# Redesigning a minibinder for flagellar FliJ

The target is the flagellar FliJ protein from Planctomycetales.

Target sequence: MARFQFRLATLRRLREQHRDELRGRLAEAYEAEQVLQRQRDGLQQEAESLRGMQQQMVAVASPNVNQLLEAQRYGLVLQGRNVVLAEQLRQVAAEVERRRQAVVEADRQVRALDKLAERQHAEFLREQQRIDHRLMDEIAGQRQGAIEP

Starting binder: MSRKEEIRELAKKYSKIAKKFGGDSEVLENFVDFLVSYLENIEDEEKFERAKKNFEKILKALKKKAKKSK

Modelled complex:
Amino acid sequence: MARFQFRLATLRRLREQHRDELRGRLAEAYEAEQVLQRQRDGLQQEAESLRGMQQQMVAVASPNVNQLLEAQRYGLVLQGRNVVLAEQLRQVAAEVERRRQAVVEADRQVRALDKLAERQHAEFLREQQRIDHRLMDEIAGQRQGAIEP
Amino acid sequence: MSRKEEIRELAKKYSKIAKKFGGDSEVLENFVDFLVSYLENIEDEEKFERAKKNFEKILKALKKKAKKSK
Repeated sequence: MARFQFRLATLRRLREQHRDELRGRLAEAYEAEQVLQRQRDGLQQEAESLRGMQQQMVAVASPNVNQLLEAQRYGLVLQGRNVVLAEQLRQVAAEVERRRQAVVEADRQVRALDKLAERQHAEFLREQQRIDHRLMDEIAGQRQGAIEP
Repeated sequence: MSRKEEIRELAKKYSKIAKKFGGDSEVLENFVDFLVSYLENIEDEEKFERAKKNFEKILKALKKKAKKSK
């Protein structure tokens, strides 16, 4: 009995390896995005802490002007860092999307070969049935022709 | 004078002094935004008057600082 062999099996394996490589690159971009998101969350917490300190500095009986100005300068530093980080996050999000699209395309190429292999396997099975049916007909004819006394 | 008018007048005084600060002008403009937001969100009249008084003290100190910058 013949075994089914997909004629493009090597190409299928190469496409699977390519897809897996792209999945790894996507994971790396996602990890970079998570690092930047944690940095943004830290900046937000720092800004909230500063706002609380500013409110206390204004609420005391004898406000210290130099402390207030230093706090406001630091607030501008945090705003500047947030702008830079927001731009970095936009750039990483665009890269994640590019890598996601590459994975989708690579996966489509693998699935196309999967569907072709399914089609070839079904054809192989149909041809095996034709061969078996012809063999059975030949055996039945030989028995009829070989009737001897 | 309404509370809104009091805040507006105080903000105008701060904006005038901010123009005299040169390099810290942006810092002081940002502080005006903080001042307006802070005062507008006080519901208690006694707390509002204390905060307003504190911003007037800060304004006096800024005027003193602006004179020294010259």

All structures and binding outcomes here are computed predictions, not laboratory measurements.

## Helix 2 and the far end of helix 3

Step 1 makes F31S+A61Y in the binder, where F31 rests against target Q72 and A61 against target V65. Due to these changes, the predicted interaction is severely undermined, and the starting design remains the running best. The variant cannot be placed reliably on FliJ. Losing a ring at 31 or crowding position 61 could be responsible.

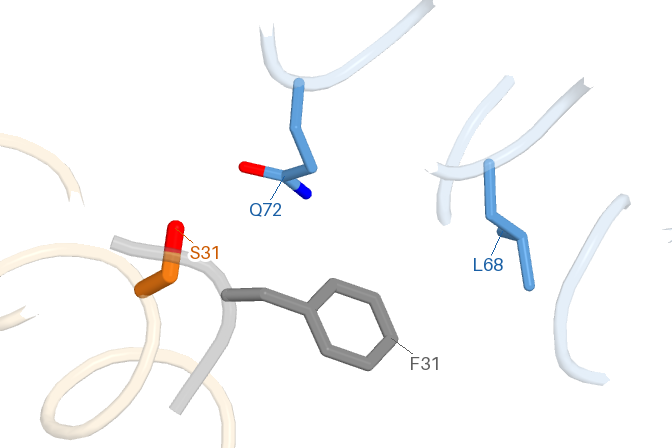
F31S is overlaid on the earlier pose near target L68 and Q72, with the old side chain gray, the new one orange and target residues blue. In every panel, a dashed line is a polar contact in that particular model; the discussion ignores those that don't recur across predictions.

Step 2 tries V27L+A61V. Binder V27 touches target Q72, R73 and L76, while A61 meets target V65. The modelled grip neither tightens nor loosens appreciably, so the pair is dropped. Both new residues keep those partners, suggesting room for slightly larger nonpolar groups, although binder L28 loses target L69.

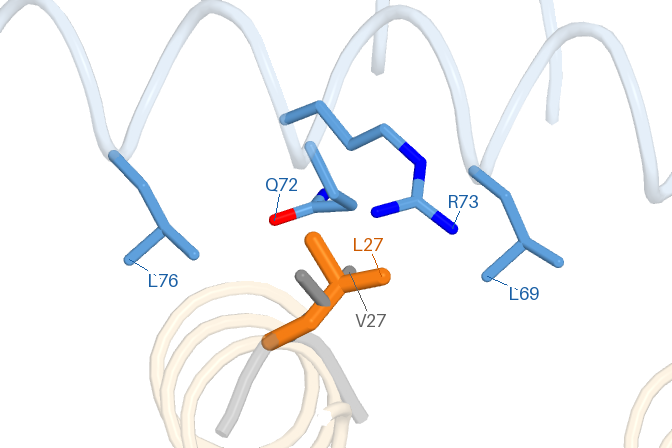
V27L is shown with target L69, Q72, R73 and L76.

Step 3 is N30K+L39F. Binder N30 lies against target L76, and L39 has no lasting contact with FliJ. The pair greatly weakens predicted binding and is discarded. No dependable complex emerges, so contacts cannot tell us whether the charged lysine or the bulky phenylalanine is responsible.

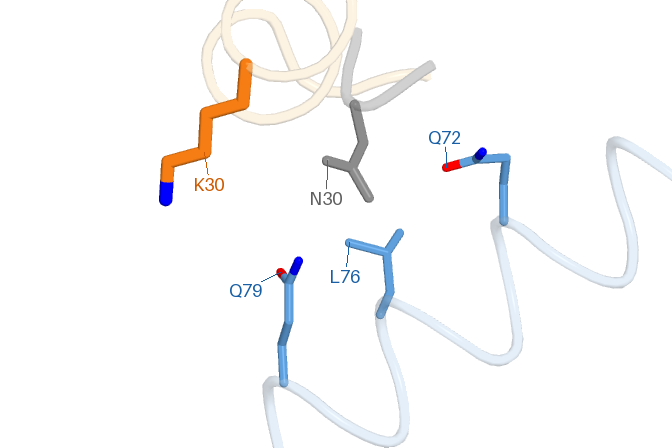
N30K is overlaid on the earlier pose beside target Q72, L76 and Q79.

Step 4, V27A, trims the valine that meets target Q72, R73 and L76. In the prediction, the variant looks like neither a better nor a worse binder than the running best, and valine stays. Alanine loses target R73, while binder N30 gains a hydrogen bond to target Q79. Position 27 seems relaxed about size.

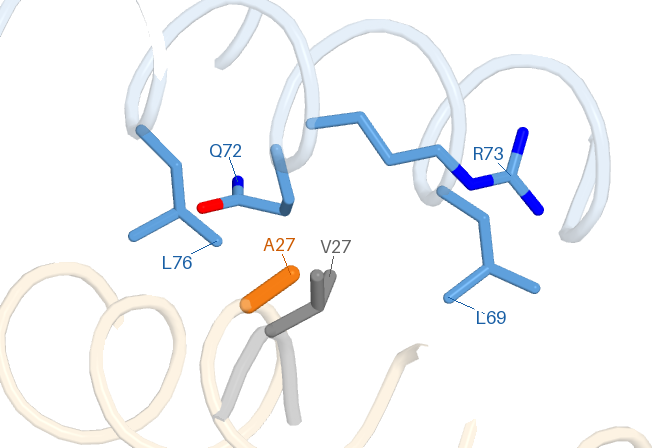
V27A appears among target L69, Q72, R73 and L76.

Step 5, F31H+F34L, replaces the binder rings that touch target Q72 and target Q54, Q55 and V58, respectively. The computed effect is unfavorable for binding, and both phenylalanines stay. The variant's placement is uncertain. Histidine is more polar and leucine lacks a flat face, so either might pack less well.

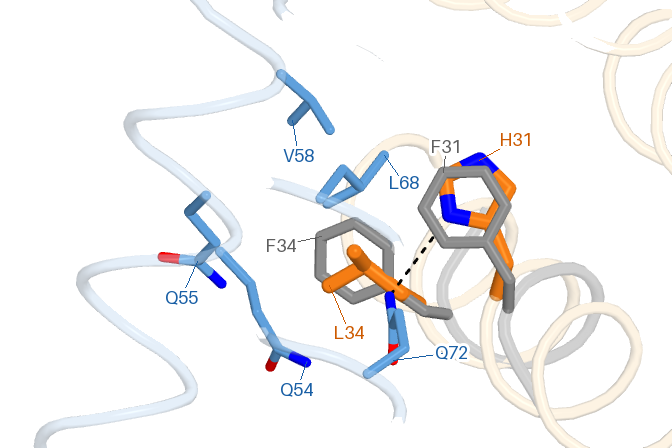
F31H+F34L is shown with target Q54, Q55, V58, L68 and Q72.

Step 6 makes N30S+S37E. Binder N30 leans on target L76, while S37 has no consistent partner on FliJ. For the binder carrying both, predicted association is favored over the running best, and the pair is carried forward. S30 hydrogen-bonds to target Q72 through both backbone and side chain, whereas E37 stays unengaged. A short hydroxyl group plausibly suits the glutamine's amide, but neither change is tested alone.

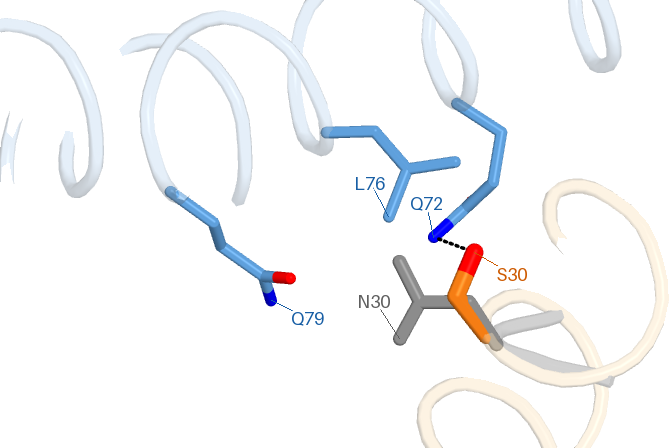
N30S is shown beside target Q72, L76 and Q79.

## Helix 3 along the target's loop and helix

Step 7 tries A61E+K65Q. Binder A61 touches target V65, and binder K65 hydrogen-bonds to target N66. The modelled interaction is essentially undisturbed, and neither change is kept. Both contacts survive, consistent with glutamine also being a hydrogen-bond donor. Elsewhere, binder I58 gains target V65 and binder L28 loses target L69.

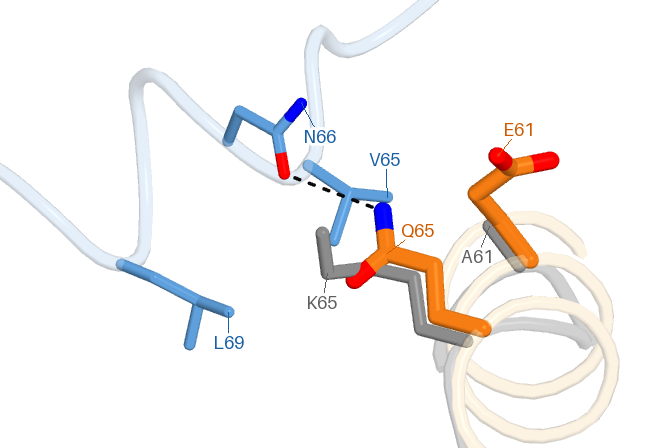
A61E+K65Q appears with target V65, N66 and L69.

Step 8 is N54L+F55I. Binder N54 hydrogen-bonds to the backbone of target V58 and V60 and touches target P63, while binder F55 sits against target V58. The predicted grip loosens sharply, and the pair is rejected. No trustworthy bound arrangement remains. Leucine's side chain cannot make asparagine's hydrogen bonds, a likely cost, though removing the neighboring ring may matter too.

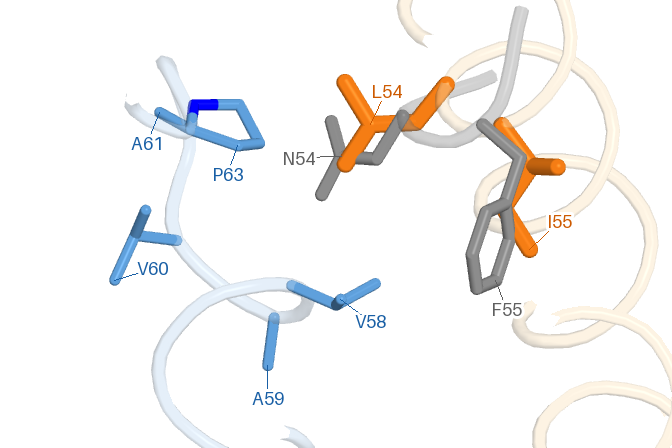
N54L+F55I is shown with target V58, A59, V60, A61 and P63.

## Helix 1 and the length of helix 2

Step 9, F21M, changes a helix 1 residue that has no stable contact with FliJ. It has practically no effect on predicted binding and is not adopted. Methionine does not engage the target either, which probably explains the result.

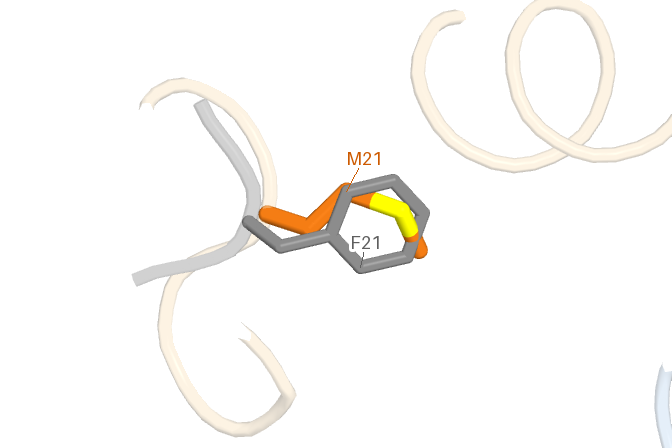
F21M is shown with no target residue close enough to draw.

Step 10, E26K, reverses the charge of a binder residue resting on target L76. The modelled variant looks about as good a binder as the running best, so E26 stays. Lysine only grazes that leucine, suggesting that neither the contact nor the negative charge contributes much.

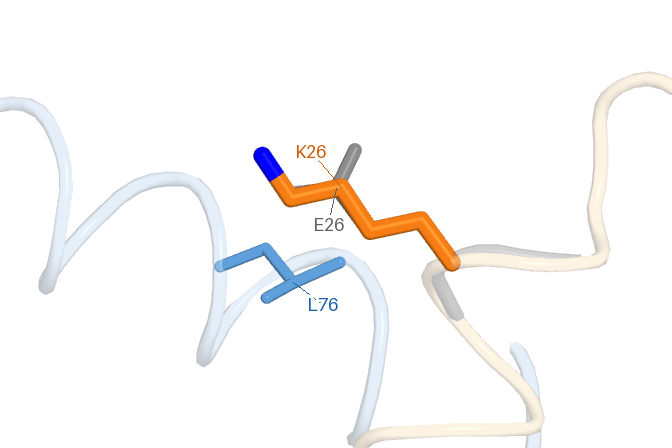
E26K is shown near target L76.

Step 11, F31G, removes the binder side chain lying against target Q72. The predicted effect is strongly unfavorable for binding, and the change is discarded. The binder has no convincing position on FliJ. This lone change shows that position 31 matters, probably because the ring supplies packing, although glycine may also destabilize the helix.

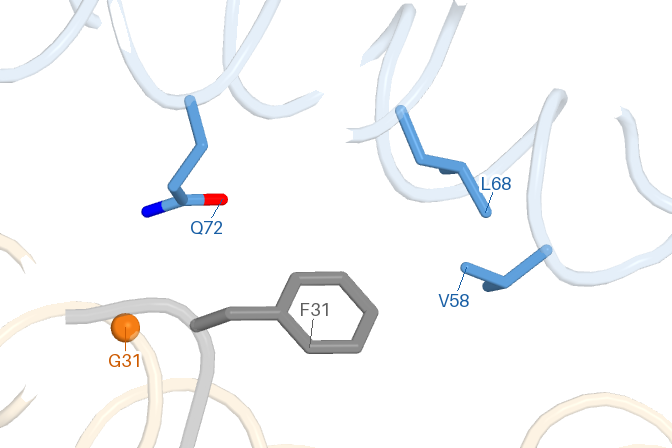
F31G is overlaid on the earlier pose with target V58, L68 and Q72.

Step 12 combines E26K+Y38W. Binder E26 touches target L76, and Y38 touches target Q55 and V58. Computed association is heavily disfavored relative to the running best, which stands. Tryptophan keeps tyrosine's partners and lysine skims target L76, but binder V27 loses target L76 and binder F34 loses target V58. Since E26K alone is neutral, suspicion falls on the larger ring, which may nudge helix 2 out of place.

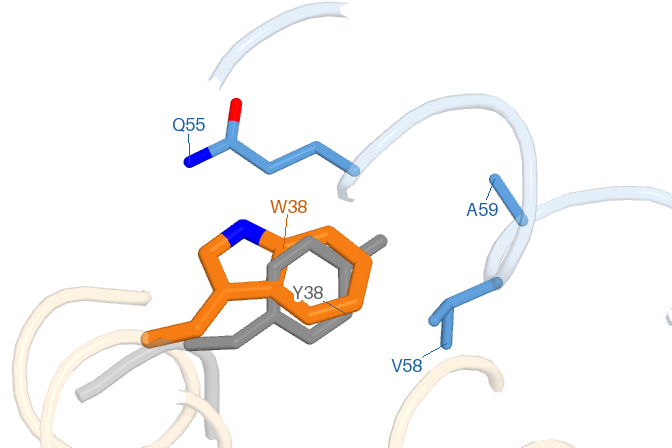
Y38W appears beside target Q55, V58 and A59.

Step 13, E26N, puts a shorter, uncharged residue where glutamate meets target L76. The predicted interaction is largely undisturbed, and the change is left behind. Asparagine hardly reaches that leucine, and binder L28 loses target L69. Again, position 26 appears permissive.

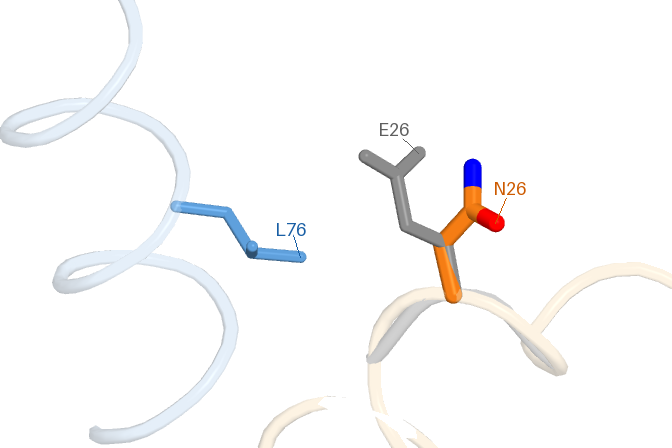
E26N is shown near target L76.

Step 14 makes F34L+K65H. Binder F34 covers target Q54, Q55 and V58, and binder K65 hydrogen-bonds to target N66. The modelled grip loosens greatly, so the pair is dropped. No reliable complex is found. F34L also features in step 5, hinting that the ring matters, but it has a companion change each time.

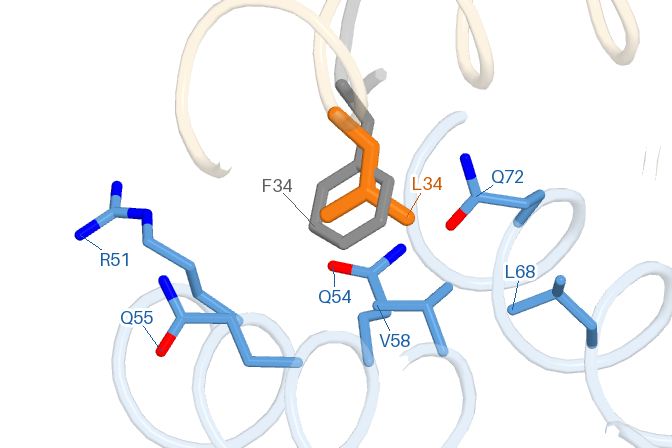
F34L is shown among target R51, Q54, Q55, V58, L68 and Q72.

Step 15, S30D+F34I, replaces the serine bonded to target Q72 and the ring over target Q54, Q55 and V58. The pair drastically weakens predicted binding and is rejected. With the binder's placement unresolved, the cause is open: aspartate adds charge, while branched isoleucine offers less surface than phenylalanine.

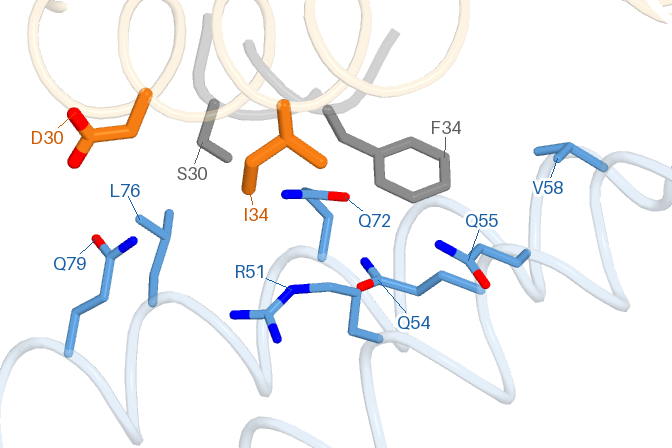
S30D+F34I is overlaid on the earlier pose with target R51, Q54, Q55, V58, Q72, L76 and Q79.

## Either side of the target's loop

Step 16, A51I, enlarges a helix 3 residue with no regular contact with FliJ. In the prediction, the variant looks like a better binder than the running best and takes its place. I51 nestles against target A59, binder Y38 gains a hydrogen bond to the backbone of target Q55, and binder I58 gains target V65. The longer nonpolar side chain seems to bridge a gap and help its neighbors settle.

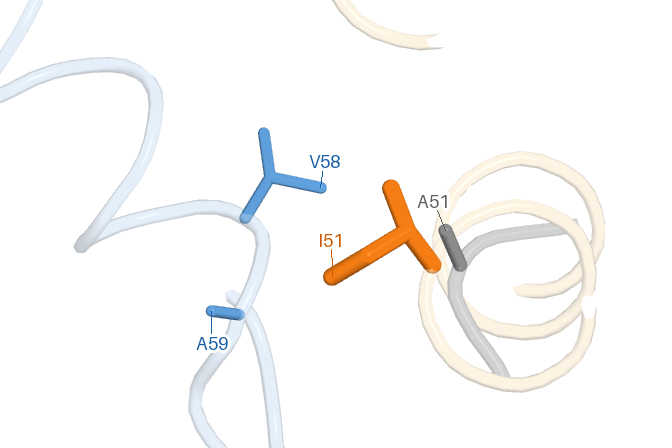
A51I is shown beside target V58 and A59.

Step 17 tries K65Q alone, replacing the binder lysine that hydrogen-bonds to target N66. The computed effect is about neutral for binding, and lysine stays. Glutamine makes the same bond, so the positive charge appears dispensable.

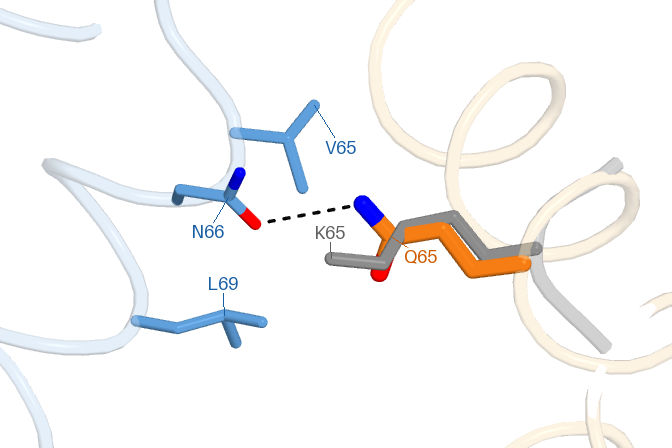
K65Q appears with target V65, N66 and L69.

Step 18, I51K, swaps the isoleucine on target A59 for lysine. Predicted association is strongly disfavored relative to the running best, which keeps I51. Lysine still touches target A59 and hydrogen-bonds to its backbone, and binder F31 gains target V58. However, binder Y38 loses its backbone bond to target Q55, and binder S30 and I58 lose their packing against target Q72 and V65, respectively. The new bond apparently cannot repay those losses and the cost of drawing a charge out of water.

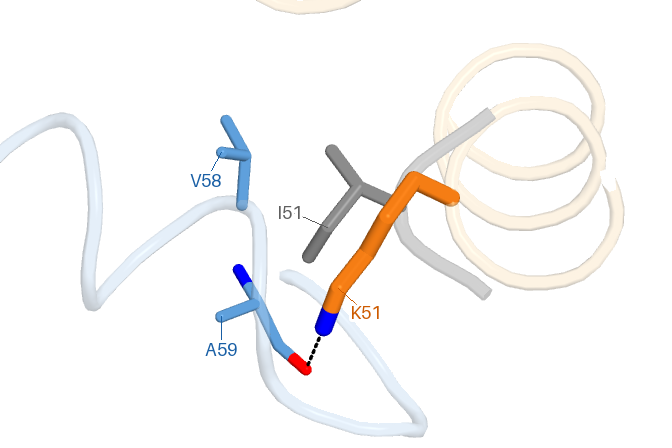
I51K is shown beside target V58 and A59.

Step 19, Y38N, replaces the tyrosine that lies on target Q55 and V58 and bonds to the former's backbone. Due to this change, the modelled interaction is undermined, and tyrosine stays. Asparagine only brushes target Q55. Binder R50 gains a hydrogen bond to the backbone of target A59, but binder S30 and I58 lose packing against target Q72 and V58, respectively. Asparagine is probably too short to stand in for the ring.

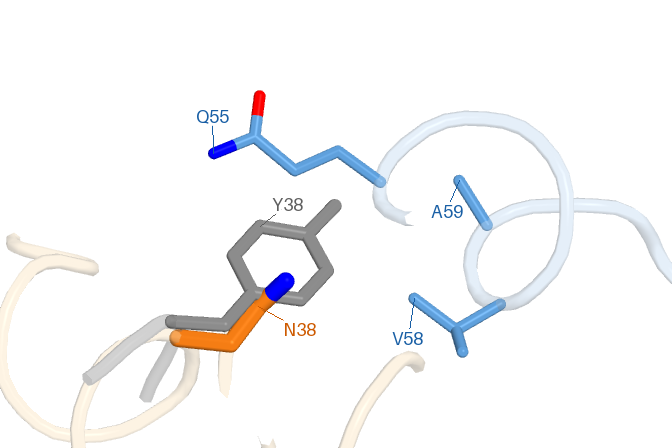
Y38N appears with target Q55, V58 and A59.

## The whole interface

The overall best design carries N30S+S37E+A51I. It is predicted to bind far better than the starting design, with moderate confidence in the modelled interface.

Final binder: MSRKEEIRELAKKYSKIAKKFGGDSEVLESFVDFLVEYLENIEDEEKFERIKKNFEKILKALKKKAKKSK

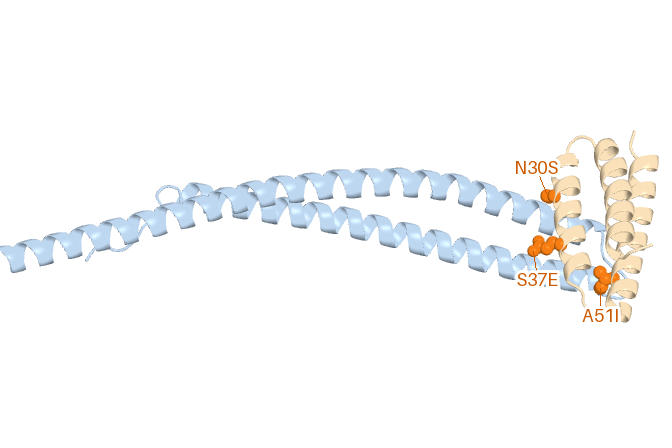
The final complex shows the target in pale blue and the binder in pale orange, with side chains that differ from the start as orange spheres.

On binder helix 2, the predictions favor a row of aromatic rings: F31 against target L68 and Q72, F34 across target Q54, Q55 and V58, and Y38 reaching the backbone of target Q55. Single changes support F31 and Y38, while the case for F34 rests on pairs. They also favor a small hydrogen-bonding serine at 30, facing target Q72, at least in the company of E37.

On helix 3, they favor nonpolar side chains around the target's loop, with I51 on target A59 and binder F55, I58 and L62 together covering target V58, P63, V65 and L68. Among these, binder N54 offers an amide to the target's backbone and seems worth preserving along with F55. Binder position 65 accepts lysine or glutamine as a partner for target N66, and positions 21, 26 and 27 tolerate the changes tried without gaining from them.

For predicted binding, the things to avoid are stripping the rings from helix 2, replacing Y38 with bulky tryptophan or short asparagine, and putting a charged lysine in place of the nonpolar contact at 51.